# Mutating a minibinder against a DUF3887 domain-containing protein

The binder covers an acid-rich surface on a DUF3887 domain-containing protein from Eubacteriales. Target helices supply aspartates and aromatic rings, a strand mixes further aspartates with hydrophobic side chains, and a loop offers a methionine and a tyrosine.

Target sequence: MSEMLLNGMLFDDYLAKYEIFEKTTQFMMEYLKNWYDDDPEDFQKEMWADYRTVAETYQFKRKIAAFEKNYMYDTPLLCIAFSMDINDNEGNYVAIYTAIFDLNGNCIDDLLRK

Starting binder, 72 residues: MDEEVRRAFDYYVENRERFLEDGEEWRRFKRFLSKLIKADEAVRRVYRSSSGEPGRSISRESLEELIRVVER

Predicted structure:
């Protein structure tokens, strides 16, 4: 069994302690709502439905949880990237949402990729 | 490049540390910034070519790269 310690705990224990899946889901839905509020025509073009339909019928599934060392900064950044697949109600791929967390479970970035 | 985008980039650069310390503030700022980039065709084209990532939202990493390319 592979055991990785992250901030003194197993990776799965980190994900549970900081509620990473729950937080990512919350931030993802806030991102989608804000996008729809800001530009509903663009949202519907890219997501193929209005926000309500996306929120009520689309499939949101965890895809990847990864520990990353990011060398973009002068002091390399240690973080956890948690990705969610977004598929439509028929299971077709629509997008991936990723939330980035520090070692203390605080969300420090996010992105959505089509 | 529109002056609004330039001012937003300058503001980000001046406040990098604050945005690292407060991820919620950073996510609010990038929501604003994404709208500006979307409206500026020249910057949007550079973003697509420089990031290597054709995302709907700008990550911190993608923004740093975009600024380097635009400002030399």
């Amino acid at each position: 069994m592979s055991e990785m310690l992250l901030n003194g705990m197993l990776f799965d224990d980190y994900l549970a302690k900081y509620e990473i899946f729950e937080k990512t889901t919350q931030f993802m839905m806030e991102y989608l709502k804000n996008w729809y509020d800001d530009d509903p025509e663009d949202f519907q073009k890219e997501m193929w439905a209005d926000y309500r339909t996306v929120a009520e019928t689309y499939q949101f599934k965890r895809k990847i949880a990864a520990f990353e060392k990011n060398y973009m900064y002068d002091t390399p950044l240690l973080c956890i990237a948690f990705s969610m697949d977004i598929n439509d109600n028929e299971g077709n791929y629509v997008a991936i949402y990723t939330a980035i967390f520090d070692l203390n479970g605080n969300c420090i970035d996010d992105l959505l990729r089509k | 490049m529109d002056e609004e985008v330039r001012r937003a980039f300058d503001y980000y650069v001046e406040n990098r540390e604050r945005f690292l310390e407060d991820g919620e503030e950073w996510r609010r700022f990038k929501r604003f910034l994404s709208k500006l980039i979307k409206a500026d065709e020249a910057v949007r084209r550079v973003y697509r070519s420089s990031s290597g990532e054709p995302g709907r939202s700008i990550s911190r990493e993608s923004l740093e790269e975009l600024i380097r390319v635009v400002e030399r």

All structures and binding effects here are computed, so experiments could tell a different story. Each variant is made from, and compared with, the parent, meaning the best design so far. A mutation is carried forward only when it improves on that parent.

## Pro54Ile

Problem: Pro54, in a binder loop, only grazes target Lys114. What does isoleucine do here?

Solution: The mutation is predicted to be advantageous, and this variant becomes the parent. Ile54 rests against target Trp35, Glu46, Leu112 and Lys114, while its backbone hydrogen-bonds to Tyr31 and the Leu112 backbone. Binder Glu53 also reaches target Leu111. Removing proline's rigid ring probably lets the loop settle better.

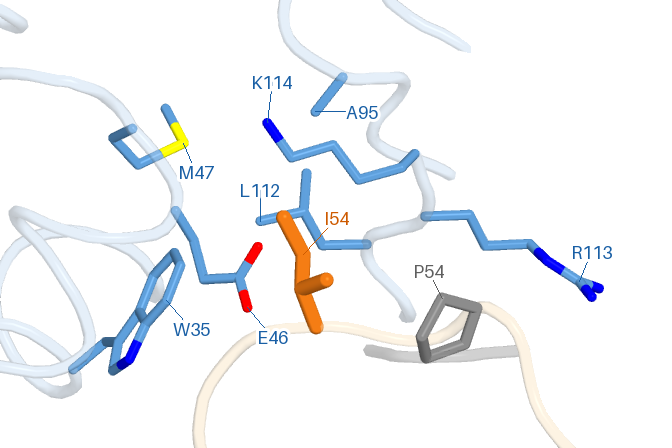
Pro54Ile, with the old binder overlaid on the new pose, shows the old side chain in gray, the new in orange, and target residues including Trp35, Glu46 and Leu112 in blue. In every panel, a dashed line is a polar contact in that particular model; the text follows the consensus of the predictions, so the two can differ.

## Asp22Asn

Problem: Binder loop residue Asp22 has no lasting target contact. Does removing its charge matter?

Solution: Asparagine is predicted to be tolerated, without benefit. It finds no partner either, and the parent stands.

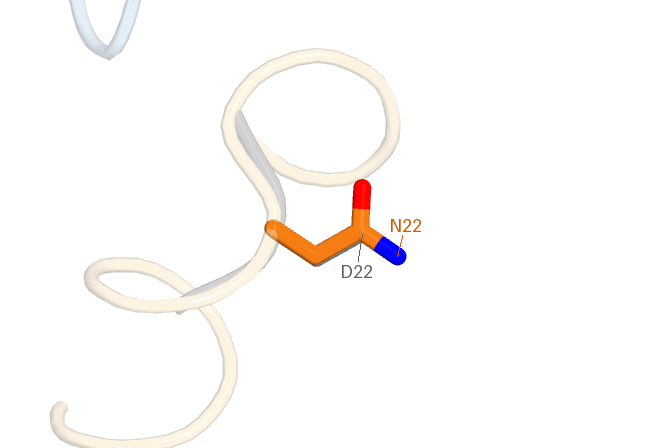
Asp22Asn, with no target residue close enough to draw.

## Arg56Gly

Problem: In the parent's loop, Arg56 lies against target Trp35, Asp38 and Asp39, hydrogen-bonding to the Asp38 backbone and forming a salt bridge with Asp39. What follows from deleting its side chain?

Solution: Glycine is predicted to be advantageous and joins Ile54 in the parent. Its backbone hydrogen-bonds to target Tyr31. Binder Lys38 regains a salt bridge to target Asp42 that was lost with Pro54Ile, and binder Glu61 bonds to target Asn70. A smaller, more flexible residue may help the loop fit.

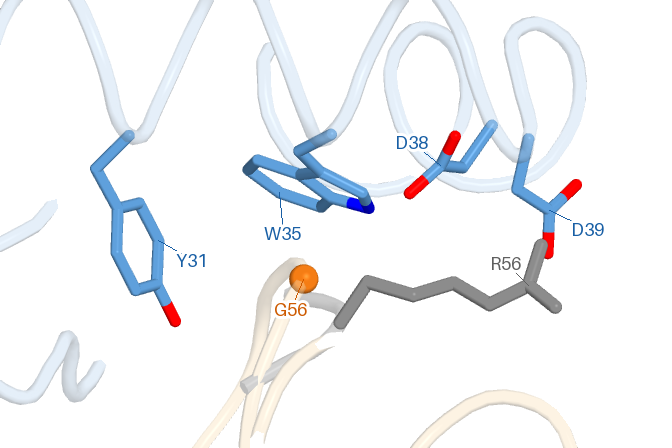
Arg56Gly beside target Tyr31, Trp35, Asp38 and Asp39.

## Arg31Pro

Problem: Arg31, in binder helix 2, hydrogen-bonds to target Asn34 and pairs with Asp38. How does proline fare?

Solution: It is predicted to be damaging. Pro31 holds no stable contact, and binder Arg27 loses its bond to the target Cys107 backbone. Losing arginine's polar interactions is the likely cause, perhaps compounded by proline straining the helix.

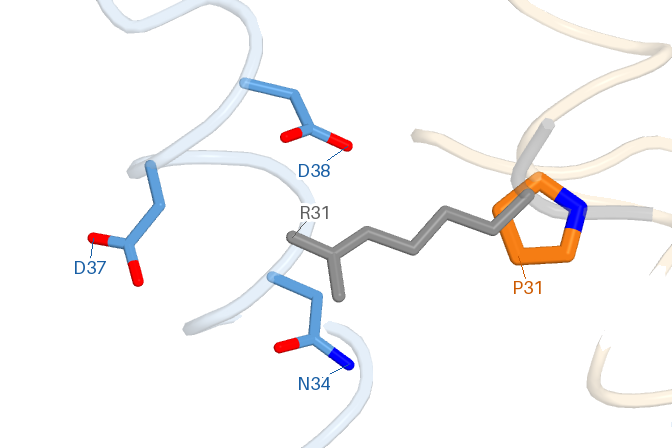
Arg31Pro near target Asn34, Asp37 and Asp38.

## Asp2Ser

Problem: Asp2, near the binder's amino terminus, makes no persistent target contact. What is serine's effect?

Solution: The prediction is neutral, probably because Ser2 also stays outside the interface.

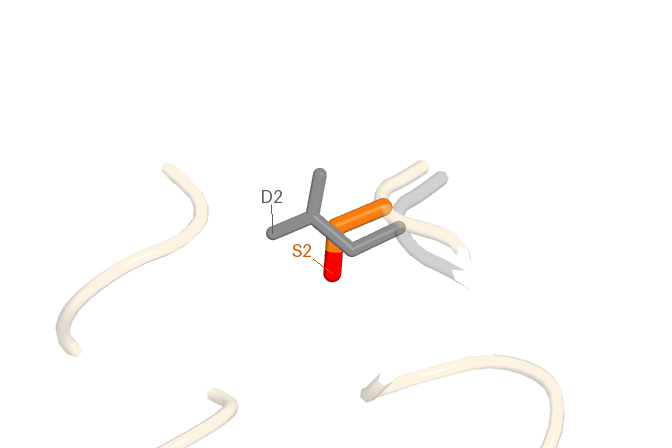
Asp2Ser, with no target residue in range.

## Trp26Tyr

Problem: Trp26, in binder helix 2, leans on target Asp109 and hydrogen-bonds to it. How does another aromatic residue compare?

Solution: The swap is predicted to be damaging. Tyr26 merely brushes target Ile108 and Asp109, and binder Lys38 loses its bridge to target Asp42. Tyrosine can donate a hydrogen bond, but apparently cannot reproduce the indole's shape and donor position.

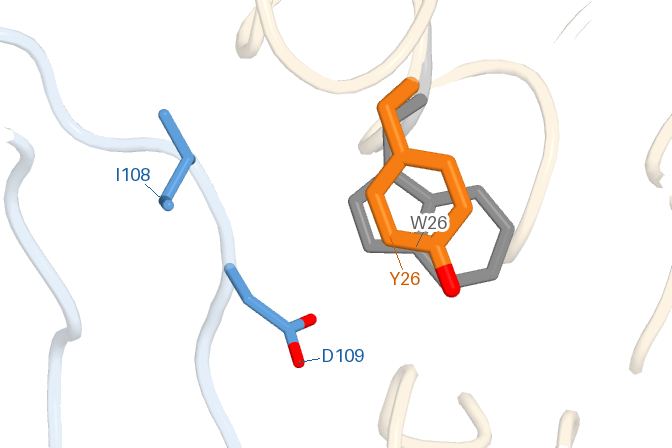
Trp26Tyr beside target Ile108 and Asp109.

## Gly52Ser

Problem: Binder loop residue Gly52 shares a backbone-to-backbone hydrogen bond with target Lys114. What happens when it gains a side chain?

Solution: Serine is predicted to be tolerated, leaving the parent unchanged. The bond persists, presumably because it needs only main-chain atoms.

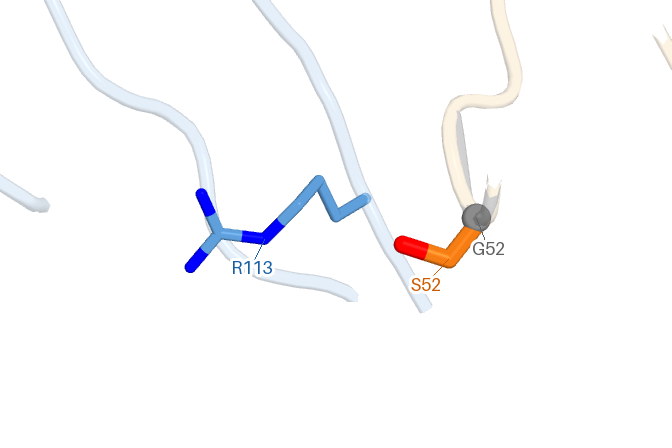
Gly52Ser near target Arg113.

## Gly55Ser

Problem: Gly55, in the same binder loop, lightly touches target Tyr31, Trp35, Asp42 and Leu112. What does serine do here?

Solution: A damaging effect is predicted. Ser55 gains a hydrogen bond to target Asp42, but the backbones of binder Ile54 and Gly56 both lose theirs to target Tyr31. The loop may need glycine's small size or unusual backbone angles at this point.

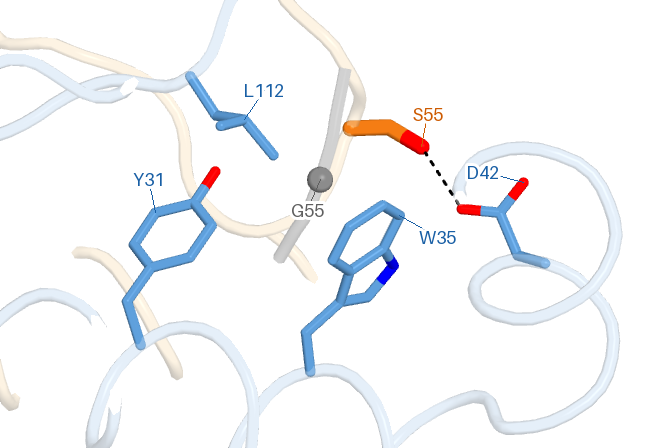
Gly55Ser among target Tyr31, Trp35, Asp42 and Leu112.

## Val70Phe

Problem: Val70, in binder helix 4, has no regular partner on the target. Does a larger hydrophobic residue change anything?

Solution: Phenylalanine is predicted to make little difference. Despite its size, it establishes no contact either.

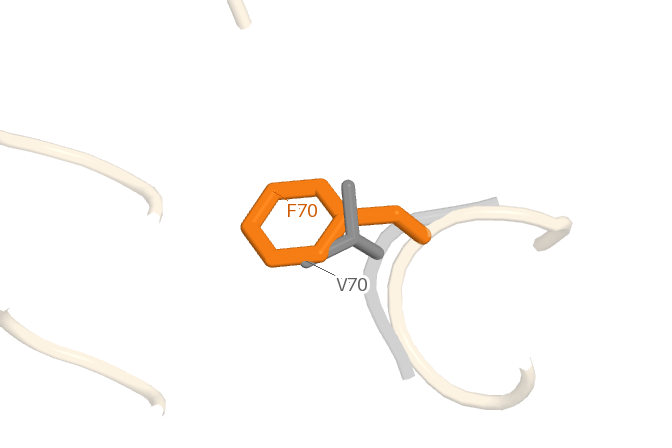
Val70Phe, with no target residue nearby.

## Lys30Arg

Problem: Lys30, in binder helix 2, forms salt bridges with target Asp109 and Asp110 and bonds to the Asp110 backbone. How does arginine compare?

Solution: The exchange is predicted to be tolerated but is not adopted. Arg30 keeps these interactions, while contacts elsewhere are both gained and lost. Either positive side chain seems to suit this acidic pair.

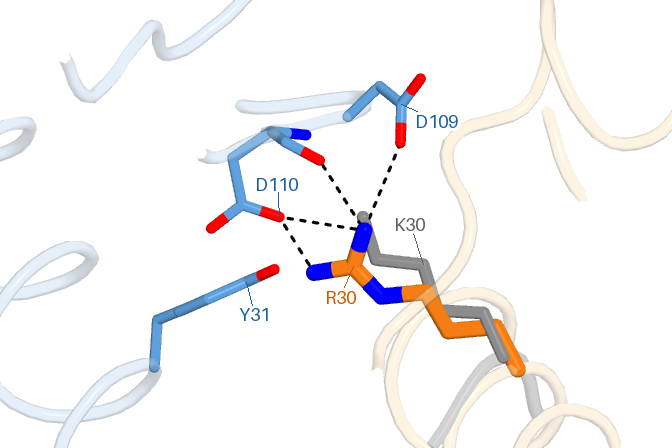
Lys30Arg with target Tyr31, Asp109 and Asp110.

## Leu20Ile

Problem: Leu20, in binder helix 1, sits against target Tyr73. What if its branch point moves?

Solution: No real change is predicted. Ile20 meets the same ring, suggesting that either hydrophobic shape serves.

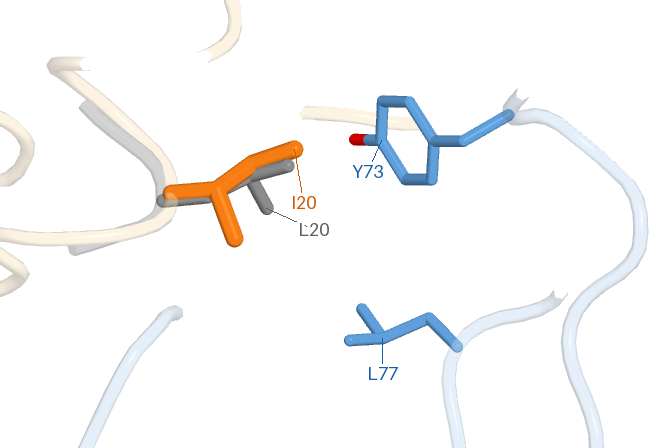
Leu20Ile beside target Tyr73 and Leu77.

## Ile54Asn

Problem: The parent's loop residue Ile54 contacts target Glu46, Leu112, Arg113 and Lys114, with backbone bonds to Tyr31 and Leu112. What does a polar replacement do?

Solution: Asparagine is predicted to be tolerated, though the parent keeps isoleucine. Asn54 retains only the packing against target Glu46, so the contacts do not explain this result. The earlier gain may owe more to removing proline than to adding isoleucine.

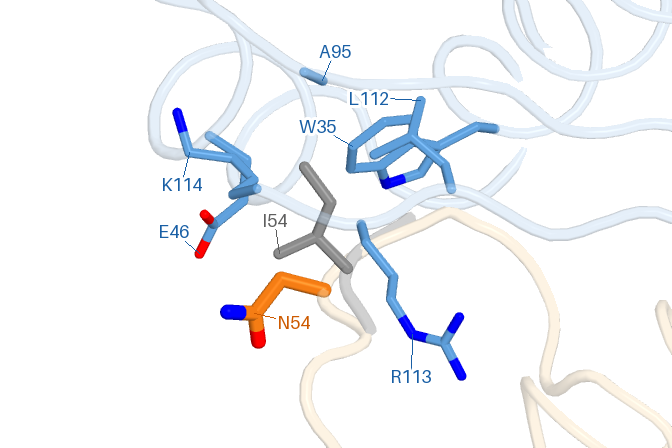
Ile54Asn among target residues including Trp35, Glu46 and Leu112.

## Trp26Ala

Problem: Binder Trp26 offers target Asp109 both packing and a hydrogen bond. What happens when it shrinks to alanine?

Solution: This variant is predicted to be severely damaging. The binder can no longer be placed reliably on the target, which suggests that the indole anchors the interface.

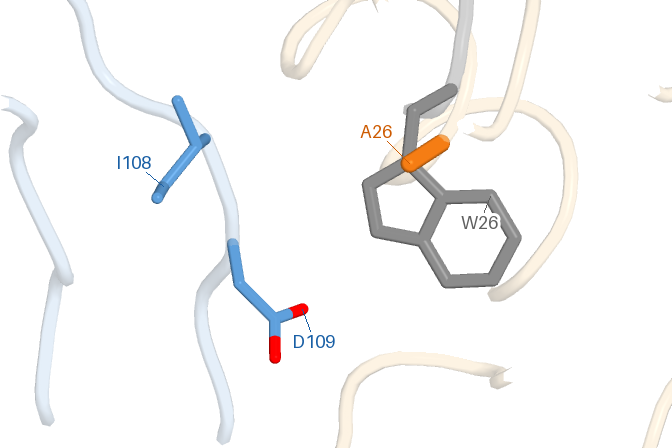
Trp26Ala with target Ile108 and Asp109.

## Gly52Thr

Problem: Binder Gly52 bonds to the backbone of target Lys114. How does a branched side chain fare in this loop position?

Solution: Threonine is predicted to be neutral. The backbone bond survives again, so there appears to be room for a small side chain.

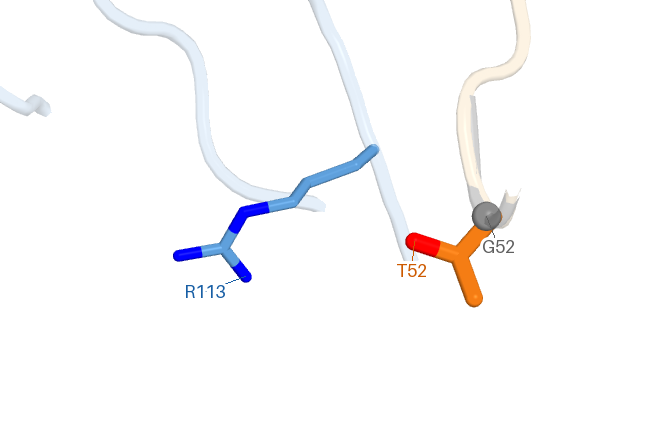
Gly52Thr near target Arg113.

## Arg31Tyr

Problem: Binder Arg31 engages target Asn34 and Asp38 from helix 2. What does tyrosine do in its place?

Solution: The mutation is predicted to be damaging. The ring only skims those residues, and binder Lys38 loses its bridge to target Asp42. Since tyrosine lacks proline's backbone restrictions, the missing arginine interactions probably underlie both results.

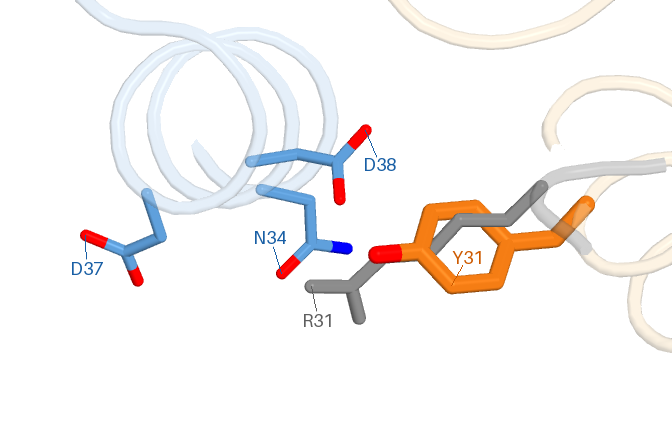
Arg31Tyr beside target Asn34, Asp37 and Asp38.

## Trp26Arg

Problem: Binder Trp26 lies against, and bonds to, the target's negatively charged Asp109. What does a positive side chain do here?

Solution: Arginine is predicted to be severely damaging. No trustworthy bound arrangement emerges, so new contacts cannot be assigned. Complementary charge apparently cannot replace the broad, rigid indole.

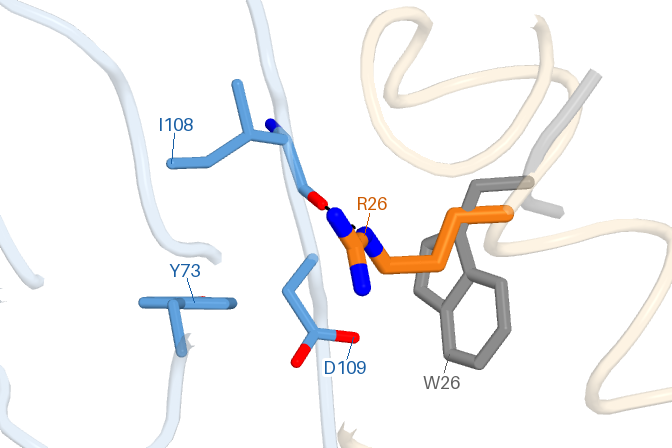
Trp26Arg with target Tyr73, Ile108 and Asp109.

## Pro54Ile+Arg56Gly

The best design overall is Pro54Ile+Arg56Gly. It is predicted to be highly advantageous relative to the start, and its interface is modelled with confidence.

Final binder: MDEEVRRAFDYYVENRERFLEDGEEWRRFKRFLSKLIKADEAVRRVYRSSSGEIGGSISRESLEELIRVVER

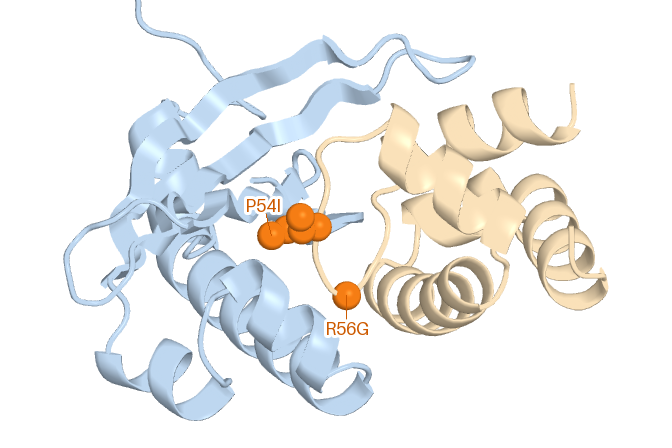
The whole final complex, with the target pale blue, the binder pale orange and Pro54Ile+Arg56Gly marked by orange spheres.

## What this target wants

The predictions favor a binder helix 2 that combines tryptophan with positive side chains. Binder position 26 calls for tryptophan against target Asp109, position 30 for lysine or arginine at target Asp109 and Asp110, and position 31 for arginine at target Asn34 and Asp38. Binder Lys35 and Lys38 add salt bridges, although neither is varied here.

In the binder loop, backbone freedom appears to count for more than side-chain contacts. Glycine is favored at 55 and 56, where the loop approaches target Tyr31. Binder position 54 accepts isoleucine or asparagine, and 52 accepts glycine, serine or threonine.

Target Tyr73 takes leucine or isoleucine at binder position 20. The untested binder residues Arg60, Glu61 and Glu64 complete the interface around target Met72 and Tyr73.

Within the binder, the predictions argue against replacing Trp26 or Arg31, and against proline at 54, serine at 55 or arginine at 56. The mutations tried away from the interface offer no predicted gain.